Student: A lone tryptophan sits among the strands of this site on CsaA, a bacterial protein secretion chaperonin. The target sequence is: MTGAPPRAAAGTHHAITGETHMTTPAAASGLPAITWDDFEKVELRTGTIVQVEEFPEARSPAWKVWADFGPGIGVLKSSARITHLYKADDLLGRQIIGVVNFPPRQIGPFRSEFLVTGFAQADGSVVLAVPERVVDNGLKLA

The starting design, a 63-residue minibinder, is: DPFLDRFNEAFPIVLKAYETFVRKAEENGDGEKAERYRALAANAARTLEAMLAELEEHLKSQQ

A model of the two together, with the target as the first chain:
């Protein structure tokens, strides 16, 4: 019954070696190794969803969302394919983690200014990535 | 005018949203959530003050 081990989480080092050392080959991941500077270039920040609208012009089902990313950044808007799991009331007031330093992207008449982050599941649904508890808006993920 | 457009779009949304979130939290008896939304609203108000200062400077630069 238990013959197939669960597939290890993507990006785990090959702990099969049994070593207690922290050295695991970076080649076990599916992407090249990065530097600290690479990580810092992606500006991931906390925001609070303050408005949600339907997006009938989108080619796939999506919500338009506006999020307050705090002082300095302010409110940005985006579209997100998160209609499978989330109604508008589920989103209003919810904190999220967004990428705020992509160039804006035009999606028909709508200018998308940030990326809502989440995890795509096999059935096509997306589970949002969120702060574990309530925090100020605009905190940079480190 | 992009300054005026951004000001008009952002400020009504944010102010109304947090007022609504506070009111709903209070109606549900969740005083802790209401306080958190009030704190987020206070930070949004500081953003409004900064944007008003930029708007005033923008309007002066057009004279």
């Amino acid at each position: 019954m238990t013959g197939a081990p669960p597939r290890a989480a993507a990006g785990t080092h090959h702990a099969i070696t049994g070593e207690t050392h922290m050295t695991t080959p970076a080649a076990a991941s599916g992407l090249p190794a990065i530097t600290w500077d690479d990580f810092e270039k992606v500006e991931l920040r906390t925001g609070t969803i303050v408005q949600v609208e339907e997006f009938p012009e989108a080619r796939s089902p999506a919500w338009k969302v506006w999020a307050d990313f705090g002082p300095g950044i302010g409110v940005l808007k985006s579209s997100a394919r998160i209609t499978h799991l989330y109604k508008a009331d589920d989103l209003l007031g919810r904190q999220i983690i967004g990428v705020v330093n992509f160039p804006p992207r035009q999606i028909g008449p709508f200018r998308s200014e940030f990326l809502v982050t989440g995890f795509a599941q096999a059935d096509g649904s997306v589970v949002l990535a969120v702060p574990e508890r309530v925090v100020d808006n605009g905190l940079k993920l480190a | 005018d992009p300054f005026l457009d951004r000001f008009n779009e952002a400020f009504p949304i944010v102010l109304k949203a947090y007022e609504t979130f506070v009111r709903k939290a209070e109606e549900n008896g969740d005083g802790e959530k209401a306080e958190r939304y009030r704190a987020l609203a206070a930070n949004a108000a500081r953003t409004l003050e900064a944007m008003l200062a930029e708007l005033e400077e923008h309007l002066k630069s057009q004279q």

How do they meet?

Tutor: Every structure and binding effect here comes from computation rather than measurement. The binder's first helix lays A10, I13, V14, A17, Y18 and F21 across a surface that includes target V50, V75 and G93, while binder R6 forms a salt bridge with target E113. The second helix contributes R36 and Y37. Each variant is built on, and compared with, the best design so far, the incumbent.

Student: Is K24R in the binder expected to enhance affinity or reduce it?

Tutor: It is expected to enhance it, and becomes the incumbent. K24, in the first helix, has no lasting contact, whereas arginine just reaches target D89 and L92. Its longer, positive side chain plausibly suits the aspartate. Binder E9, L40 and N43 also gain contacts.

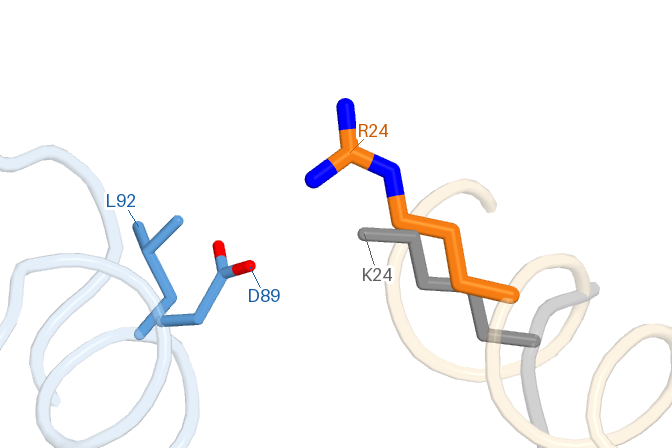
K24R beside target D89 and L92, with the old side chain gray, the new one orange and target residues blue. Only one of the repeated predictions is pictured each time, with dashes for its possible hydrogen bonds; the description keeps to bonds found in a majority of the models.

Student: Does A10N give the target a stronger partner than the incumbent?

Tutor: No, a weaker one is predicted. Like alanine, asparagine rests on target V75, and it adds a hydrogen bond to that backbone. However, other contacts disappear, including binder R6's salt bridge, and in this setting those losses may outweigh the new bond.

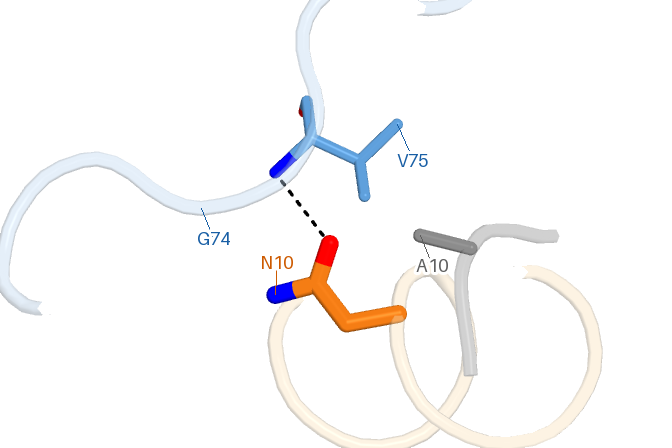
A10N with target G74 and V75.

Student: Which better describes A39R with A44E, a stronger binder or a weaker one?

Tutor: A far weaker one, by prediction. Both positions lie in the second helix, where A39 has no regular partner and A44 grazes target D68. The variant cannot be placed reliably on the target. Glutamate beside aspartate could be repulsive, but this pair cannot separate the two changes.

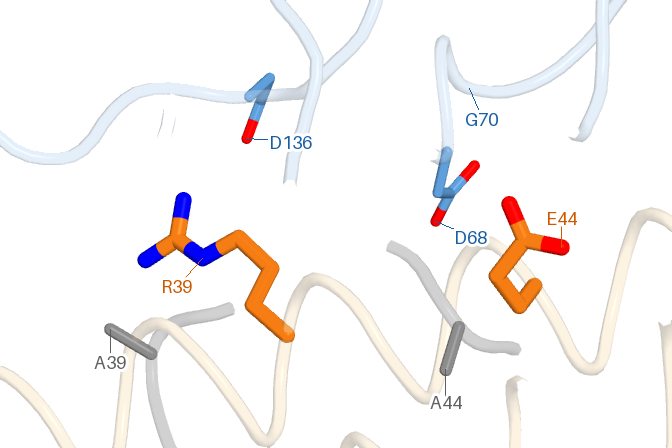
A39R and A44E with target D68, G70 and D136.

Student: Does A10I with Y37T impair binding?

Tutor: No, it greatly improves predicted binding, and both changes join the incumbent. Isoleucine keeps alanine's contact with target V75. Binder Y37 lies against target G93 and hydrogen-bonds to the backbone of target L92, while threonine holds neither contact. Nearby, binder A39 and L40 settle onto target V134 and G93, respectively. Removing the bulky ring may let the second helix sit better, though this variant alone cannot assign credit.

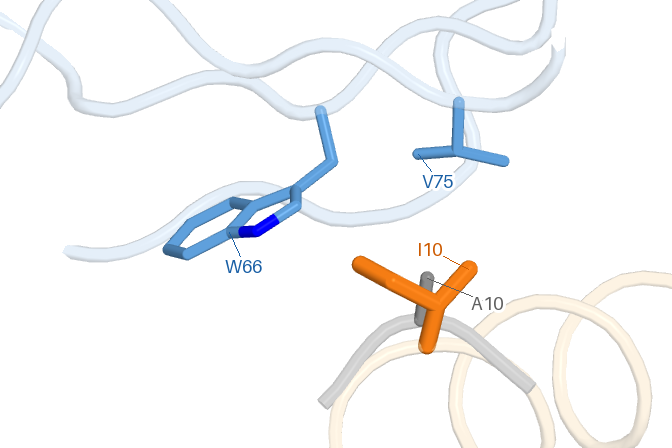
A10I with target W66 and V75.

Student: What is the impact of R6L with E54W on binding strength?

Tutor: Computed binding strength drops sharply. Binder R6 pairs with target E113 and hydrogen-bonds to the backbone of target V75, and a leucine side chain can do neither. Binder E54 only brushes target P71. No dependable pose emerges, so the new contacts and each change's share are unknown.

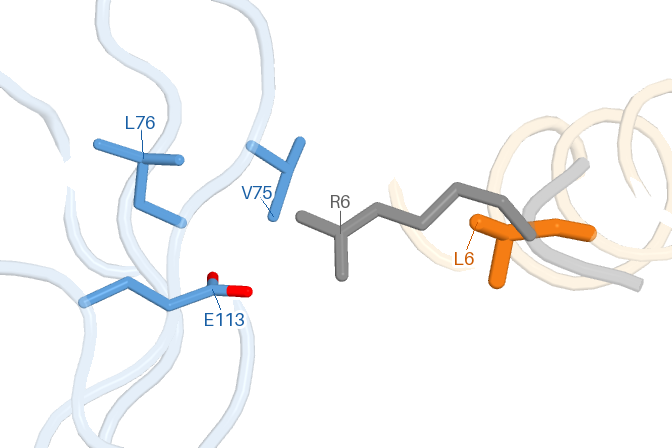
R6L with target V75, L76 and E113.

Student: Where does I10N belong: stronger binder, weaker binder or no change?

Tutor: Essentially no change is predicted, so I10 stays. Both side chains lean on target V75, although binder N43 loses a hydrogen bond. This variant differs from the earlier A10N variant only by Y37T, yet fares much better, which points to Y37T as the main source of the paired gain.

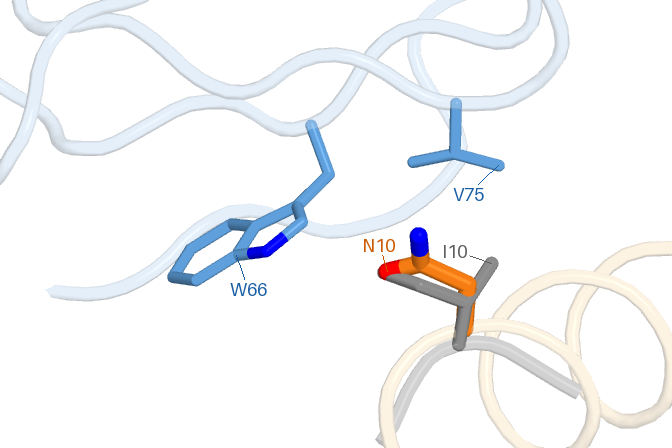
I10N with target W66 and V75.

Student: Is A44E alone expected to be affinity-enhancing or affinity-reducing?

Tutor: It is expected to be strongly reducing. Alanine hardly meets target D68, but glutamate presses against it, bringing two negative charges together. Neighboring binder N43 also loses contacts with target D136 and N137. Repulsion is the likely cause, and could suffice to explain the earlier result with A39R.

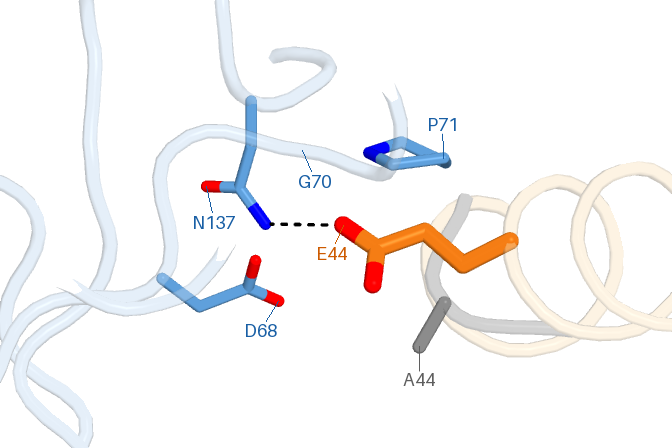
A44E near target D68, G70, P71 and N137, with the old binder laid onto the new pose.

Student: Does A39W with N43H give the target a stronger partner?

Tutor: No, the modelled partner is weaker. Tryptophan extends alanine's contact with target V134 to V135. Histidine gives up asparagine's hydrogen bonds to the backbone of target V135 and N137, and only skims that region. Binder I13, F21 and L40 each lose a contact too. The added bulk may disturb the fit, but neither change can be singled out.

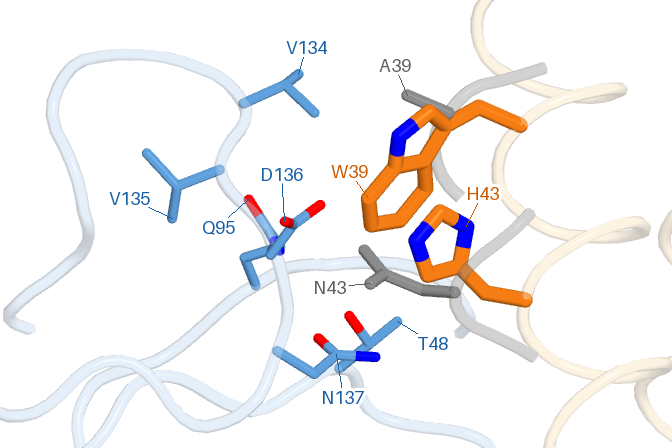
A39W and N43H with target residues including V134, V135, D136 and N137.

Student: Is the A39V variant better described as a stronger binder or a weaker one?

Tutor: Neither; it is predicted to bind about equally, and A39 stays. Valine sits on target V134 just as alanine does, so its extra carbons apparently find nothing more to hold.

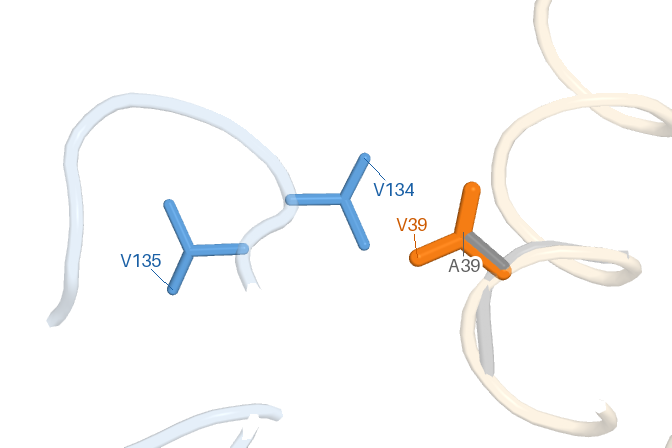
A39V with target V134 and V135.

Student: Does T47I impair binding?

Tutor: Yes, predicted binding is severely impaired. T47, in the binder's second helix, hydrogen-bonds to target D68. Isoleucine still covers that aspartate and also reaches target G70 and P71, but it has no hydroxyl. Covering a charged group while removing its bonding partner probably costs more than the extra packing returns.

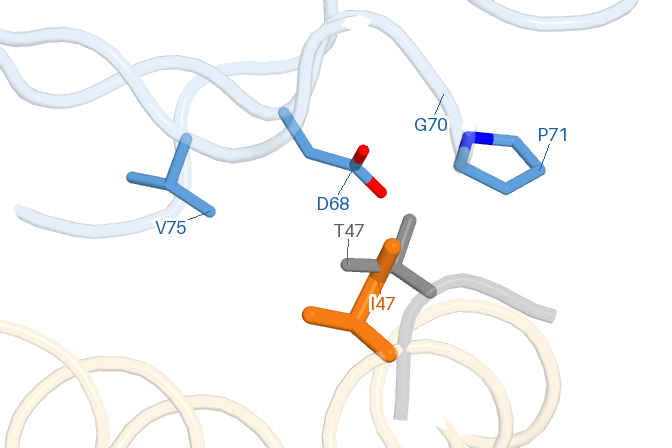
T47I with target D68, G70, P71 and V75.

Student: How does A17S with F21A affect binding strength?

Tutor: Modelled strength decreases greatly. Serine keeps alanine's contact with target V50. Binder F21 spans target T48 and G93, whereas the small replacement meets target L92 instead. The binder shifts, and its R6 and E9 lose their salt bridges. The ring may help seat the first helix, although putting polar serine against a valine could also contribute.

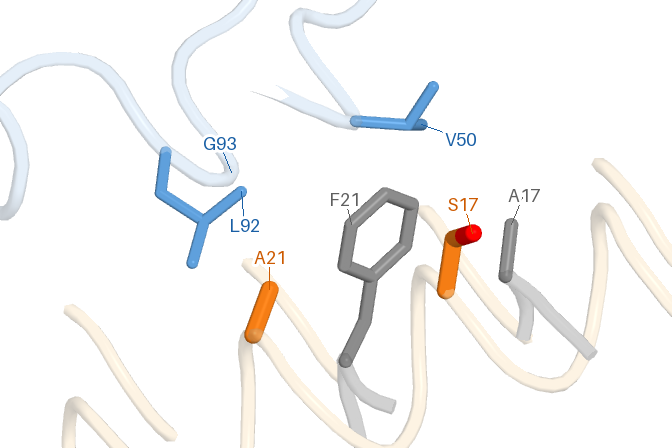
A17S and F21A near target V50, L92 and G93, with the old binder overlaid on the new pose.

Student: Which bin takes R6V: stronger, weaker or no change?

Tutor: Weaker, by a large predicted margin. Valine makes no sustained contact, so the salt bridge to target E113 and the bond to the backbone of target V75 both go. Arginine's reach and charge seem valuable here, even with the positive target K77 close by.

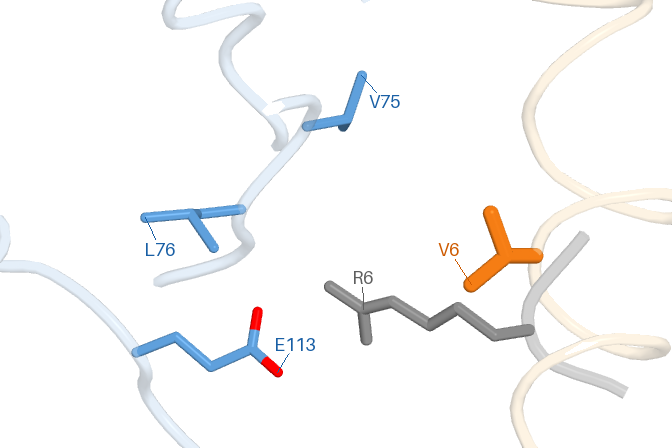
R6V with target V75, L76 and E113.

Student: Should E9W be expected to enhance or reduce affinity?

Tutor: It is expected to reduce it greatly. E9, in the binder's first helix, forms a salt bridge with target K77, while tryptophan merely grazes target W66. The pose moves, and binder R6 loses its bonds as well. The adjacent charge pairs may together hold this end of the helix in position.

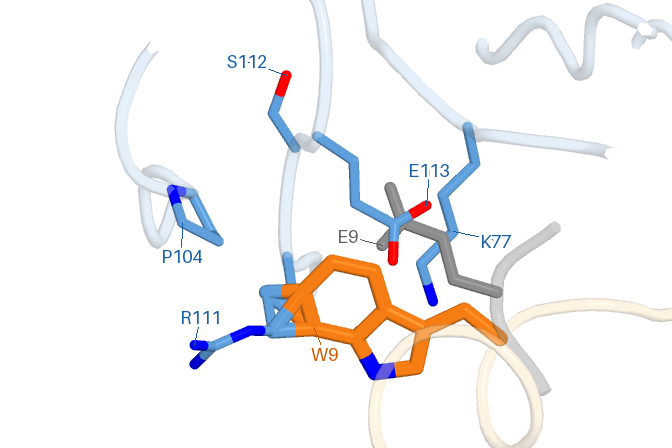
E9W near target residues including K77 and E113, with the old binder superimposed on the new pose.

Student: Would N28S give the target a stronger partner than the incumbent?

Tutor: No, a weaker one is computed. Neither side chain at this first-helix position keeps contact with the target, and elsewhere binder F21 simply adds a contact with target L92. The contacts do not explain this result.

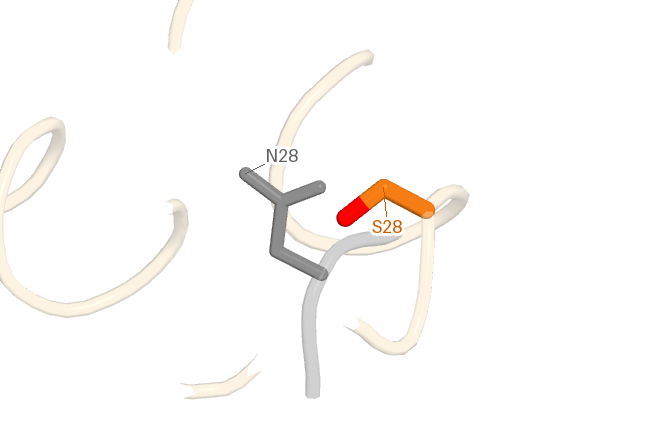
N28S, with no target residue close enough to be drawn.

Student: Which describes the N43F variant, stronger or weaker?

Tutor: Neither; predicted binding is about equivalent, so N43 stays. Phenylalanine gives up asparagine's backbone hydrogen bonds but spreads along target V134 through N137, while binder A39 loses its contact there. Broad packing seems to compensate for the polar bonds.

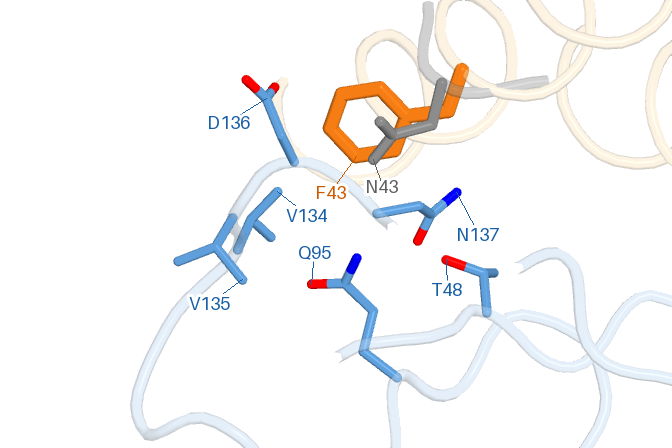
N43F with target T48, Q95 and V134 through N137.

Student: Does A50I with E54R impair binding?

Tutor: Yes, modelled binding is impaired. Isoleucine rests on target P71 as alanine does, and arginine turns glutamate's faint touch into a hydrogen bond to that proline's backbone. Farther back along the second helix, binder N43 loses contacts with target D136 and N137. A local gain may thus disturb the fit elsewhere, though the responsible change is unclear.

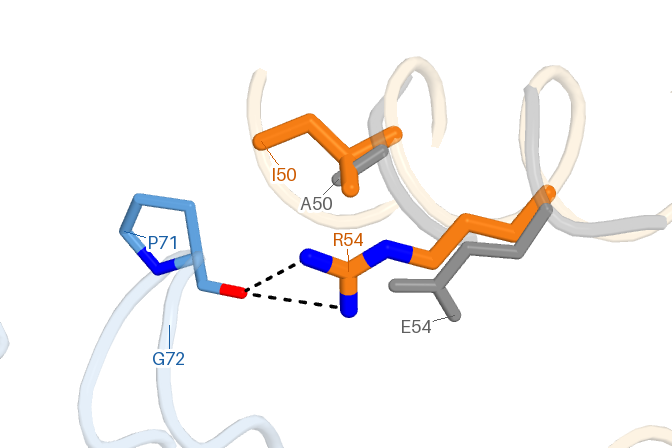
A50I and E54R with target P71 and G72.

Student: What does F21G with L40S do to binding strength?

Tutor: Predicted strength falls steeply. Binder F21 covers target T48 and G93, and binder L40 covers target G93 and Q95. With both shortened, no trustworthy pose remains. Lost nonpolar packing is a likely reason, and glycine may also loosen the helix, but the effects are not separated.

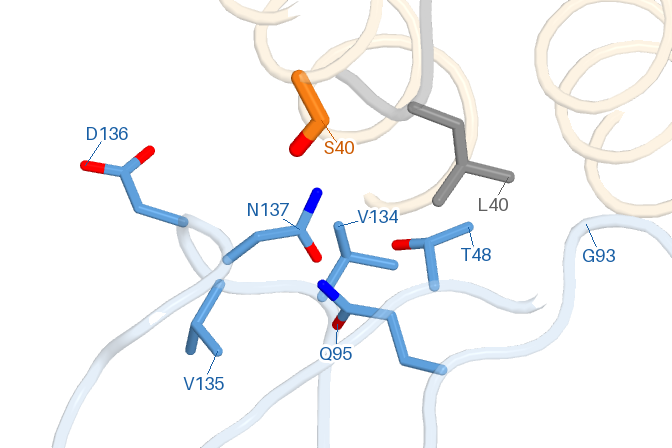
L40S with target residues including T48, G93, Q95 and V134.

Student: Which design is best overall?

Tutor: The one carrying K24R, A10I and Y37T. It is predicted to bind far better than the start, with a confidently modelled interface. Its sequence is: DPFLDRFNEIFPIVLKAYETFVRRAEENGDGEKAERTRALAANAARTLEAMLAELEEHLKSQQ

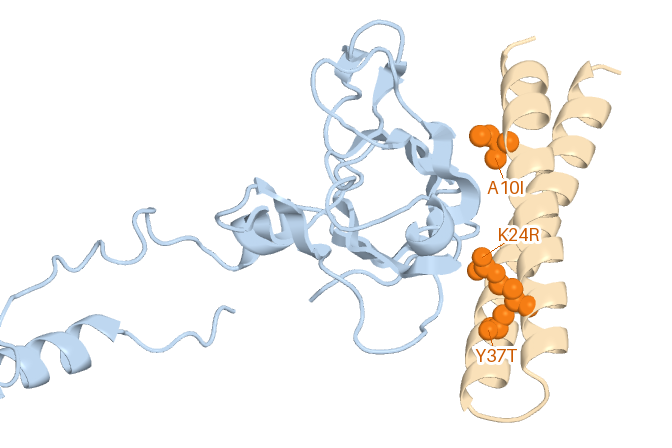
The whole final complex, with the target pale blue, the binder pale orange and side chains that differ from the start as orange spheres.

Student: What does this target want from a binder?

Tutor: Along the first helix, the predictions favor matched charges: binder R6 with target E113, binder E9 with target K77, and binder R24, which in the final design forms a salt bridge with target D89. Between them, binder I13, A17 and F21 supply nonpolar packing over target W66, V50, T48 and G93. Binder position 10 accepts isoleucine or asparagine once T37 is present.

On the second helix, they favor threonine over tyrosine at 37 and retaining L40, although L40, like F21, is only ever changed in a pair. Binder position 39 takes alanine or valine, and 43 takes asparagine or phenylalanine. Target D68 is best served by the binder's small A44 and hydrogen-bonding T47. The predictions argue against placing an acid beside that aspartate, removing its hydroxyl partner, stripping away the large nonpolar side chains, or trading the salt bridges of binder R6 and E9 for hydrophobic residues.